# Designing a minibinder against a Sorangium lipoprotein domain

The binder covers a surface made of a short helix, the loop after it, and neighbouring strands and loops, where nonpolar side chains lie among charged ones. That surface belongs to a type VI lipoprotein IgE-like C-terminal domain-containing protein from Sorangium. Every structure and binding effect here is inferred by computation rather than observed.

Target sequence: MKRPALRAVLGVSLGVAVVGCGSAQRQIQLTIRPSTDMNESRSCYVLARAIDDKAFATESYDDVAAKAMAPDESVLSSIAVLPGVEQKVTLPVPEKGRIAVYALYRQPADDSWRLLLLATPPEKMELRLMRARMCWASEDRSRGAAGACGTGGEGRR

Starting binder, 90 residues: MKLLKELTFDLEKNGNKLKVKFYEEDGKKVAFKIYILAKGKKKISSPIKEEYFKDLKEQYEDHKEIVAKKHPDLKKIFDEIIKALEEFFS

The two are predicted to dock like this:
Amino acid sequence: MKRPALRAVLGVSLGVAVVGCGSAQRQIQLTIRPSTDMNESRSCYVLARAIDDKAFATESYDDVAAKAMAPDESVLSSIAVLPGVEQKVTLPVPEKGRIAVYALYRQPADDSWRLLLLATPPEKMELRLMRARMCWASEDRSRGAAGACGTGGEGRR
Amino acid sequence: MKLLKELTFDLEKNGNKLKVKFYEEDGKKVAFKIYILAKGKKKISSPIKEEYFKDLKEQYEDHKEIVAKKHPDLKKIFDEIIKALEEFFS
């Protein structure tokens, strides 16, 4: 149940033998909080990319799934998220474009499997991964950004 | 960690490479995928441990046909990787 999320987090960090010396670059922290029934109780790839609005709007699920299997330079992070296991991911804020986050659900309920963050995103954000939907939260919800938790009542838990 | 096996694949025609390295530490087996991009940057996966290999295999199975439509060579590579991981963890 509370199996060490540290094990998964450590695994992500283990590969950073090419240590991120970009601490001067602006960064954000995403806290990923999956429900226990996330993705039909199966692990889910979560992908973060630096892209522009046009690419976000035009790329299909198929295009994005290929990037999870064969990352290119746009991929900032790619991790497997386990049901019920919280993770934290630090992402560099790109100089060009915006951060997009994708949850590759087996049966996404709608277009909420992907989110395009603001060009100046909050320094800390929470992503909630539910059965087939993803939503985000931050301290400053007054901006009314699309995809925010609480607009559909699913943000509870 | 003690390296037991390594596989190397060329990805597409863009010069990117994928390596899979298989290790043992304290009697426990672990593997890593290492993507080497043509511009010299590397991306290294989370550890692939036995306790969640089933989930990773199911993830691959869920997406392999979608990916194969545009990237049949990638599906072939990952079929080989999954087979190697099955043998490694067996």
């Amino acid at each position: 149940m509370k199996r060490p999320a540290l094990r998964a987090v450590l695994g992500v960090s283990l590969g950073v033998a090419v240590v991120g010396c970009g601490s001067a670059q602006r960064q954000i922290q995403l806290t990923i909080r999956p429900s226990t029934d996330m993705n039909e109780s199966r692990s889910c790839y979560v992908l973060a990319r630096a892209i522009d609005d046009k690419a976000f709007a035009t790329e299909s699920y198929d295009d994005v799934a290929a990037k999870a299997m064969a990352p290119d330079e746009s991929v900032l992070s790619s991790i497997a998220v386990l049901p019920g296991v919280e993770q934290k991911v630090t992402l560099p804020v790109p100089e060009k474009g915006r951060i997009a986050v994708y949850a590759l659900y087996r049966q996404p309920a709608d277009d909420s499997w992907r989110l395009l963050l603001l060009a100046t995103p909050p320094e800390k954000m929470e992503l909630r991964l539910m059965r087939a939907r993803m939503c985000w939260a931050s301290e400053d919800r007054s901006r009314g950004a699309a995809g925010a938790c609480g607009t559909g009542g699913e943000g509870r838990r | 960690m003690k390296l037991l096996k390594e596989l190397t694949f060329d990805l597409e025609k863009n010069g990117n490479k994928l390596k899979v390295k298989f290790y043992e530490e304290d009697g426990k087996k672990v593997a890593f995928k290492i993507y080497i991009l043509a511009k010299g940057k590397k991306k290294i996966s989370s550890p692939i441990k036995e306790e969640y290999f089933k989930d990773l295999k199911e993830q691959y199975e869920d997406h392999k046909e979608i990916v194969a439509k545009k990237h049949p060579d990638l599906k072939k590579i990952f079929d080989e990787i999954i087979k190697a991981l099955e043998e490694f963890f067996s």

Mutations are always in the binder. Each mutant is built from and compared with the reference, the best design up to that point.

## The first helix and the strands

Do Gln59 to Leu and Tyr60 to Trp strengthen, weaken or preserve binding?

Result: They strengthen it, by this estimate. In the binder's first helix, Leu59 gives up glutamine's hydrogen bond to the backbone of target Ser43, but still packs against target Ser43, Cys44 and Tyr45 and adds Ala80. Trp60 rests on target Met69, as tyrosine did. Better nonpolar packing may explain the gain, though neither mutation is tested alone. Both carry forward.

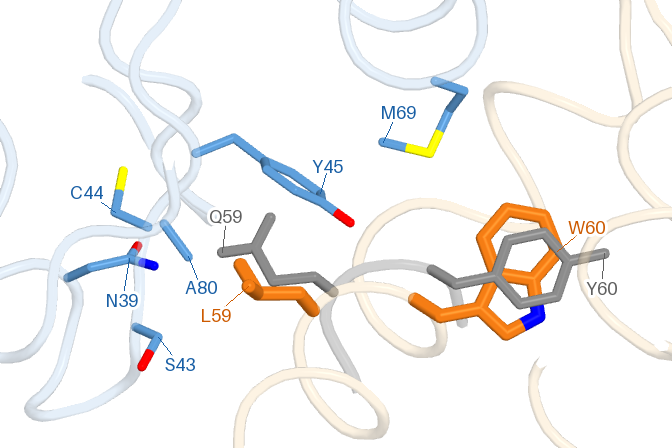
Gln59 to Leu and Tyr60 to Trp near target Ser43, Tyr45, Met69 and Ala80, with old side chains gray, new ones orange and target residues blue. Dashes in these pictures mark polar contacts in a single prediction; some don't hold up in repeat predictions, and the text doesn't count them.

What is the effect of Tyr35 to Glu with Lys41 to Arg?

Result: Strongly unfavourable: predicted binding suffers greatly. In the reference, Tyr35 reaches from the third strand to pack on target Met69 and Pro71 and hydrogen-bond to the Met69 backbone, while Lys41 has no steady partner. The mutant cannot be placed reliably. A charge may be a poor substitute for that ring.

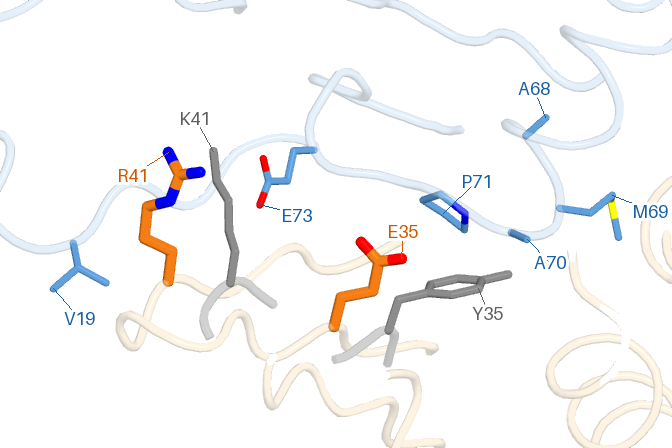
Tyr35 to Glu and Lys41 to Arg, with target Met69, Pro71 and Glu73.

Is a mutant with Tyr35 to His, Lys41 to Arg, Asp55 to His and Lys70 to Gln tighter or looser?

Result: Looser, as modelled. His35 keeps the backbone hydrogen bond, but its packing moves from target Met69 to Ala70. Arg41 gains a salt bridge to target Glu73, His55 touches target Leu82, and Gln70 reduces a salt bridge with target Asp63 to a hydrogen bond. These mixed changes point to no single cause.

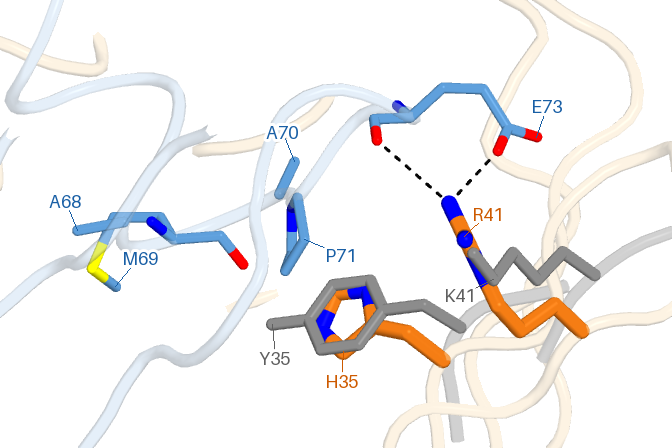
Tyr35 to His and Lys41 to Arg beside target Met69, Ala70, Pro71 and Glu73.

Do Leu59 to Ile and Lys70 to Met strengthen, weaken or preserve binding?

Result: They weaken it sharply, by this estimate. Ile59 loses contact with target Cys44, Met70 touches target Asp62 and Asp63 without lysine's salt bridge, and the binder shifts. Isoleucine branches close to the backbone, which may suit this helical site poorly, and methionine offers the acids no polar partner.

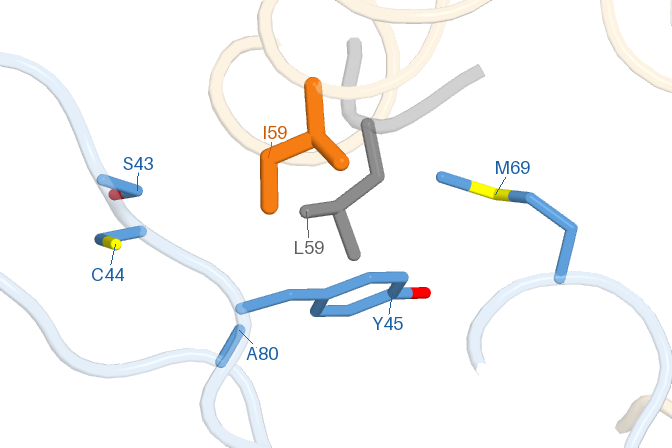
Leu59 to Ile with target Ser43, Cys44, Tyr45 and Ala80.

How do Tyr35 to Leu and Leu37 to Pro affect binding?

Result: Very unfavourably, in the prediction. No dependable bound structure emerges. The mutant loses the ring at 35 and the leucine that lies against target Asp72 and Glu73. Proline, lacking a backbone NH, could also disrupt the third strand.

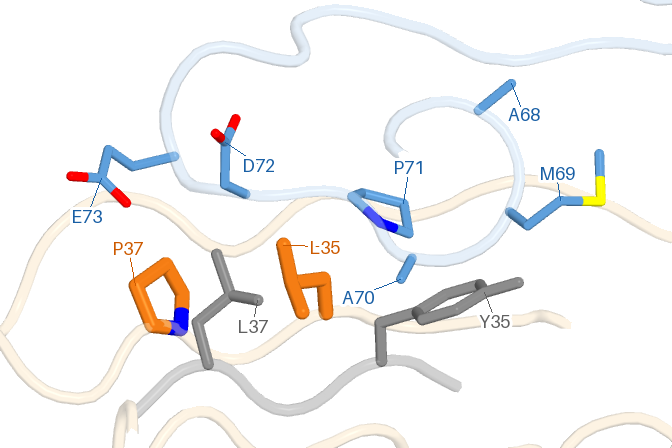
Tyr35 to Leu and Leu37 to Pro, with target Met69, Pro71, Asp72 and Glu73.

## The fourth strand and surrounding positions

Do Leu11 to Val, Lys43 to Leu, Asp62 to Glu and Lys69 to Arg give a tighter or looser binder?

Result: Tighter, by computation. On the fourth strand, Leu43 trades lysine's hydrogen bond to the target Val75 backbone for packing on both Pro71 and Val75, a natural nonpolar match. Glu62 keeps a salt bridge to target Arg106 but loses one to Arg42, Arg69 still pairs with target Asp62, and Val11 has no lasting contact.

The binder shifts, so that its Lys41 hydrogen-bonds to the target backbone at Glu73 and Val75, while its Tyr35 leaves target Met69. The four mutations share the credit and enter the reference.

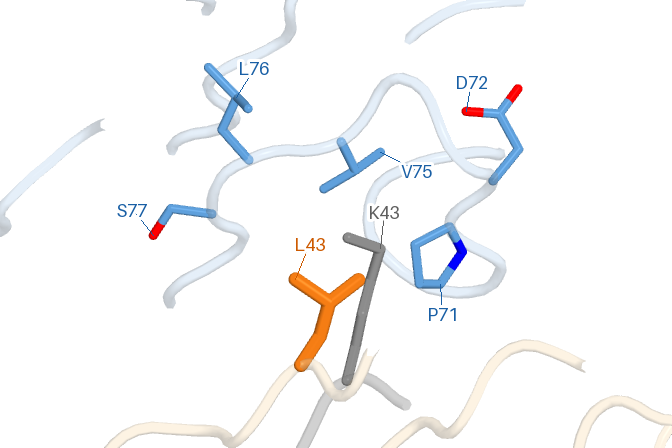
Lys43 to Leu beside target Pro71 and Val75.

Do Lys41 to His, Glu58 to Ser, Leu59 to Met and Lys70 to Asp strengthen, weaken or preserve binding?

Result: They roughly preserve it, by this estimate. His41 loses the backbone hydrogen bonds, Ser58 keeps only a hydrogen bond to target Arg42, Met59 misses target Ala80, and Asp70 abandons target Asp63. New hydrogen bonds from binder Asp55 to target Ser43 may compensate. The lost salt bridges appear dispensable here, but the reference stays.

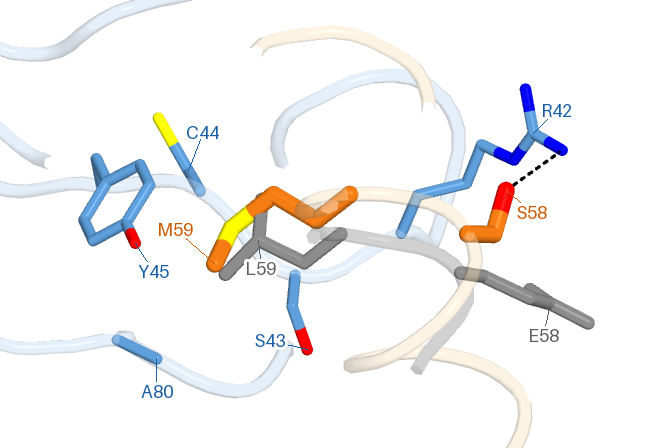
Leu59 to Met and Glu58 to Ser near target Arg42, Ser43, Tyr45 and Ala80.

What is the effect of His63 to Pro with Phe78 to Trp?

Result: Unfavourable: predicted binding suffers. Pro63 loses histidine's packing on target Tyr45 and may bend the first helix. In the second helix, Trp78 touches target Met69 just as phenylalanine did, so its extra bulk brings no new partner.

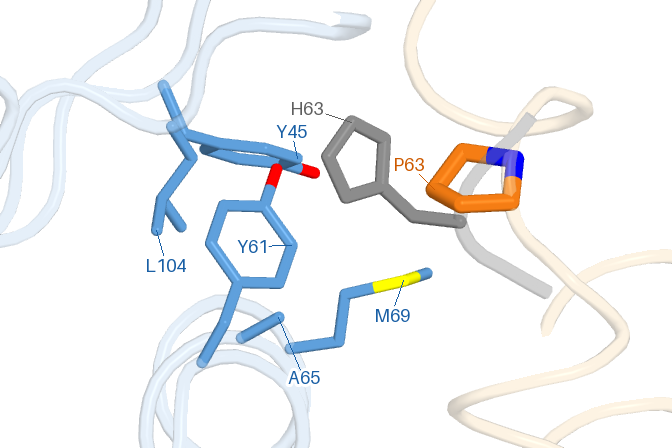
His63 to Pro with target Tyr45, Met69 and Leu104.

Is the mutant with Glu25 to Phe and Lys49 to Leu tighter or looser?

Result: Far looser, as modelled, with no trustworthy placement on the target. Neither original residue, in the second strand or in a loop, has a steady target partner, so contacts do not explain this. Replacing charges with greasy side chains might disturb the binder itself.

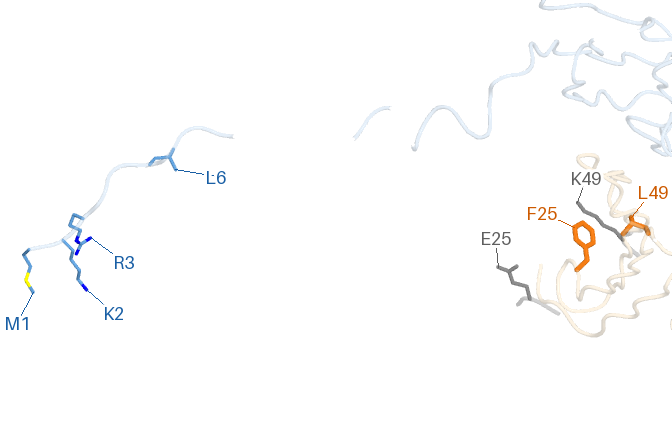
Lys49 to Leu and Glu25 to Phe, with target Met1, Lys2, Arg3 and Leu6.

Do Leu37 to Ile and Leu74 to Ile strengthen, weaken or preserve binding?

Result: They weaken it, by this estimate. Ile37 still touches target Asp72 and Glu73, and Ile74 still touches target Ala70. Binder Lys39 gains a salt bridge to target Glu73, while binder Ser46 loses a hydrogen bond to target Gln87. The contacts offer no clear explanation.

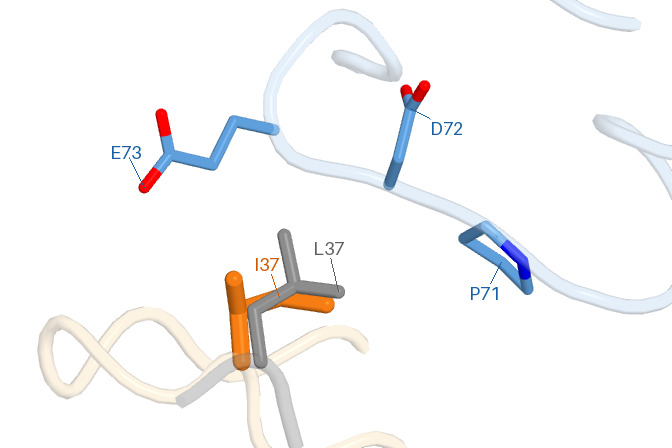
Leu37 to Ile beside target Pro71, Asp72 and Glu73, with the earlier binder overlaid on the new pose.

## The two helices and nearby loops

How do Glu62 to Arg and Phe78 to Tyr affect binding?

Result: Favourably: predicted binding improves. Tyr78 keeps the packing on target Met69 and adds a hydrogen bond to its backbone, which phenylalanine's side chain cannot make. Arg62 gives up the salt bridge to target Arg106, packing against it despite their like charges, and hydrogen-bonds to the target Ser43 backbone. Binder His63 also reaches target Leu104. The new bonds may outweigh the repulsion, and both mutations join the reference.

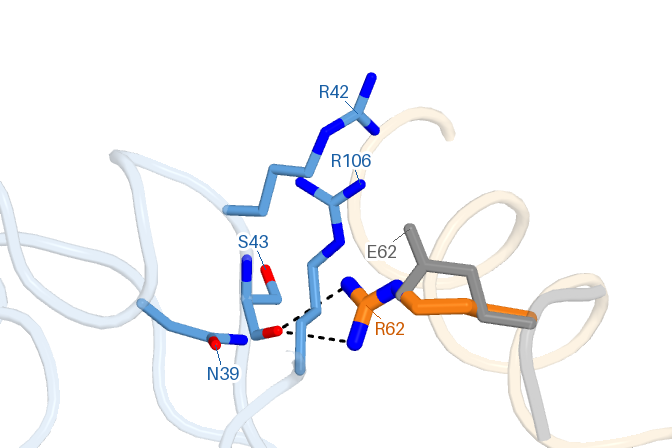
Glu62 to Arg among target Arg42, Ser43 and Arg106.

Do Leu59 to Trp and Tyr78 to Asn give a tighter or looser binder?

Result: Much looser, by computation. The binder shifts, and Trp59 leaves leucine's site for target Tyr61, Ala65, Met69 and Leu104, suggesting the ring is too large for it. The short Asn78 only grazes target Met69 and loses the backbone hydrogen bond.

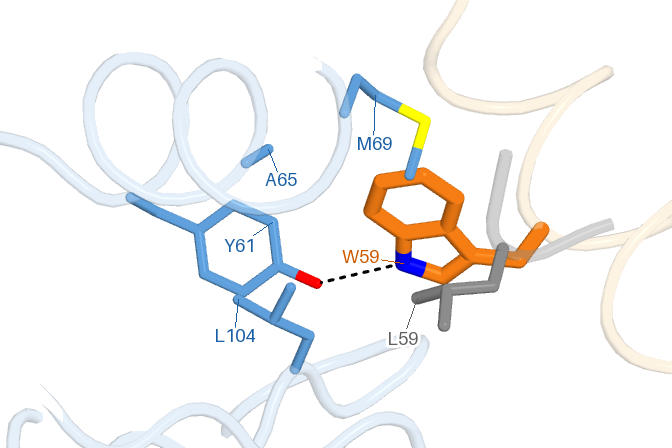
Leu59 to Trp with target Tyr61, Ala65, Met69 and Leu104, the earlier binder overlaid on the new pose.

Do Lys41 to Met, Arg69 to Asn, Lys70 to Leu and His71 to Lys strengthen, weaken or preserve binding?

Result: They weaken it greatly, by this estimate, leaving the bound arrangement uncertain. Gone are the groups that bond to the target backbone at Glu73 and Val75, pair with target Asp62 and Asp63, and pack on target Ala70. Since an earlier mutant tolerates changes at 41 and 70, the losses may be cumulative.

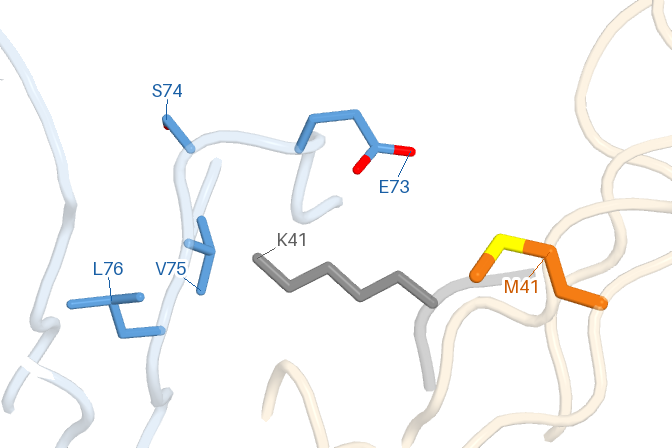
Lys41 to Met near target Glu73 and Val75, with the mutant overlaid on the earlier design's pose.

What is the effect of Ala38 to Pro with Ser46 to Pro?

Result: Strongly unfavourable: predicted binding falls steeply. Neither loop residue contributes much contact in the reference, yet the mutant binds in a different orientation, with Pro46 on target Arg42 and Ser43. Proline restricts the backbone and may reshape these loops.

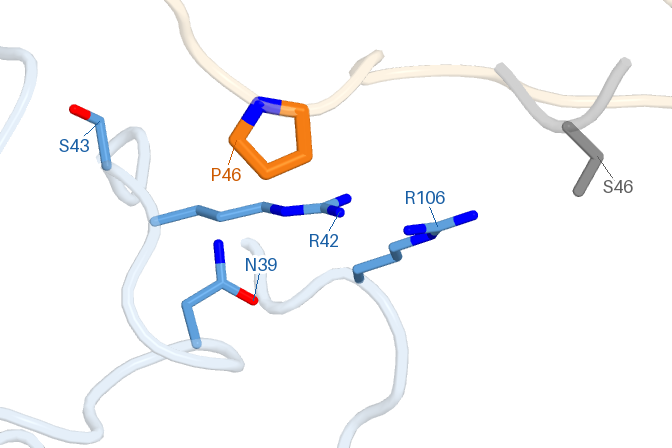
Ser46 to Pro near target Arg42 and Ser43, with the earlier binder overlaid on the new pose.

## The loops, strands and helical face

Is a mutant with Lys39 to Ser and Ser46 to Pro tighter or looser?

Result: Neither; predicted affinity about matches the reference, which is kept. Ser39 hydrogen-bonds to target Glu73, which lysine only brushed, and Pro46 packs on target Ile79. Proline at 46 can therefore be accommodated, implicating Pro38, or the combination, in the previous loss.

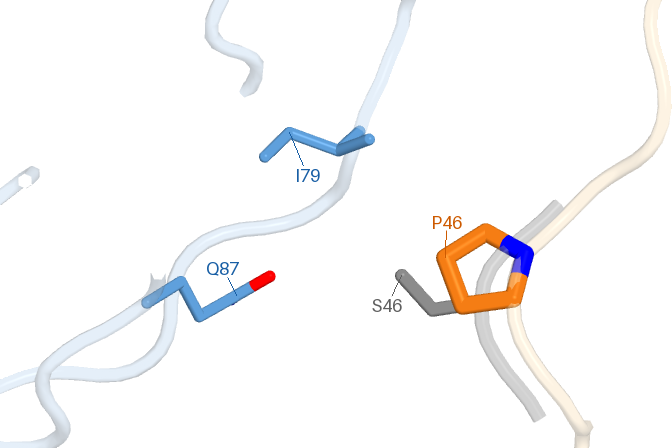
Ser46 to Pro with target Ile79 and Gln87.

Do Tyr35 to Lys and Ile66 to Leu strengthen, weaken or preserve binding?

Result: They weaken it severely, by this estimate. Lys35 hydrogen-bonds to the target Pro71 backbone but loses tyrosine's packing on Ala70, and Leu66 moves from target Ala65 to Asp62. The binder shifts, and its Lys41 loses both backbone hydrogen bonds. The ring at 35 may help hold the strands against the target.

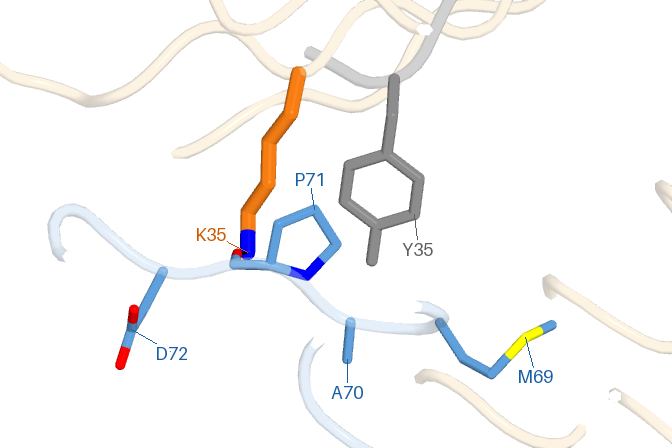
Tyr35 to Lys beside target Ala70, Pro71 and Asp72.

How do Lys39 to Tyr, His63 to Phe, Val67 to Phe and Tyr78 to Leu affect binding?

Result: Very unfavourably, in the prediction. Tyr39 packs on target Glu73, both phenylalanines reach target Ala65, and Leu78 loses the hydrogen bond to target Met69. The binder shifts, drawing its Leu59 off target Ser43 and Cys44. The larger side chains may crowd the target's helix.

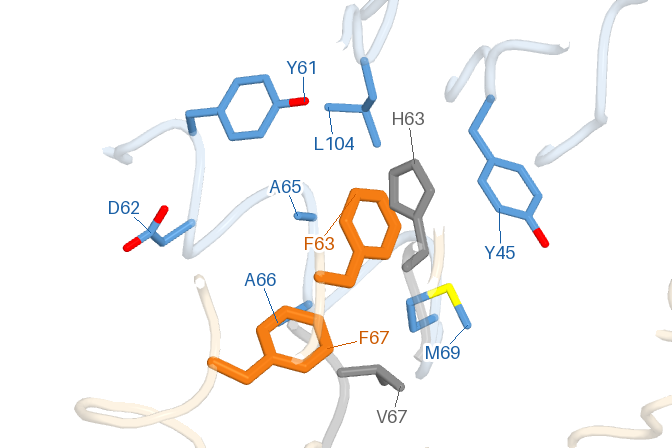
His63 to Phe and Val67 to Phe against target Tyr45, Ala65, Ala66 and Met69.

Do Tyr35 to Phe, Leu43 to Glu, Glu58 to Asp and His63 to Phe give a tighter or looser binder?

Result: Far looser, as modelled. The binder adopts a different orientation in which none of the four holds a target contact. Glutamate seems a poor match for leucine's nonpolar partners, target Pro71 and Val75, but no mutation can be blamed individually.

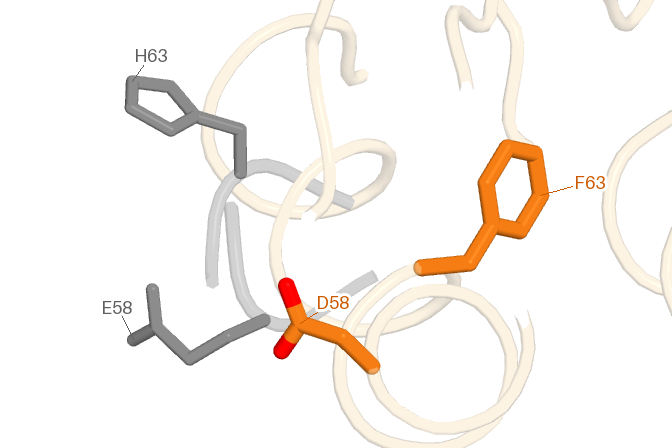
His63 to Phe and Glu58 to Asp, with the earlier binder overlaid on the new pose and no target residue close enough to draw.

## The whole interface

The best design is the reference formed by adding Glu62 to Arg and Phe78 to Tyr. It also carries Val11, Leu43, Leu59, Trp60 and Arg69. It is predicted to bind far better than the start, and its interface is modelled with confidence.

Final sequence: MKLLKELTFDVEKNGNKLKVKFYEEDGKKVAFKIYILAKGKKLISSPIKEEYFKDLKELWERHKEIVARKHPDLKKIYDEIIKALEEFFS

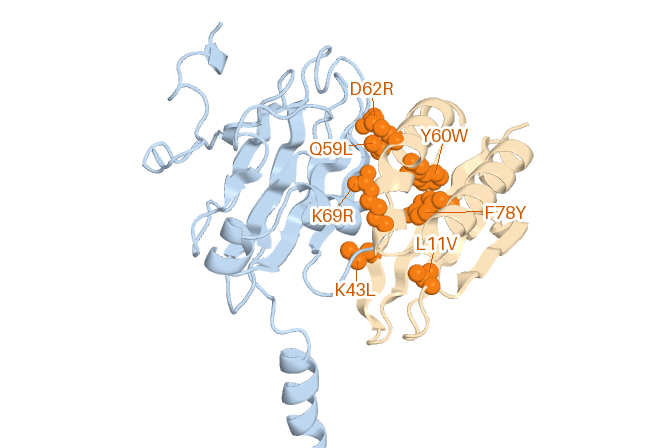
The final complex, with the target pale blue, the binder pale orange and side chains that differ from the start as orange spheres.

The predictions, all from combined mutations, favour surrounding target Met69 with binder Trp60, His63, Val67 and Tyr78. Trp60 also hydrogen-bonds to target Tyr45, and Tyr78 to the Met69 backbone. Beside target Cys44, Tyr45 and Ala80, binder position 59 favours a medium nonpolar side chain: leucine, or possibly methionine.

Along the target's loop from Ala70 to Val75, they favour binder Tyr35, Leu37 and Leu43 for packing, with Lys41 bonding to the backbone. Every mutant that replaces Tyr35 is predicted to bind less well. Binder Arg69 and Lys70 complement target Asp62 and Asp63, yet charge pairing is not decisive: one mutant does without the bridges from 58 and 70, and binder Arg62 sits beside target Arg106.

The predictions argue against isoleucine or tryptophan at binder position 59, large rings at 63 and 67, small side chains at 78, an acid at 43, proline at 37, 38 or 63, and greasy replacements at 25 and 49.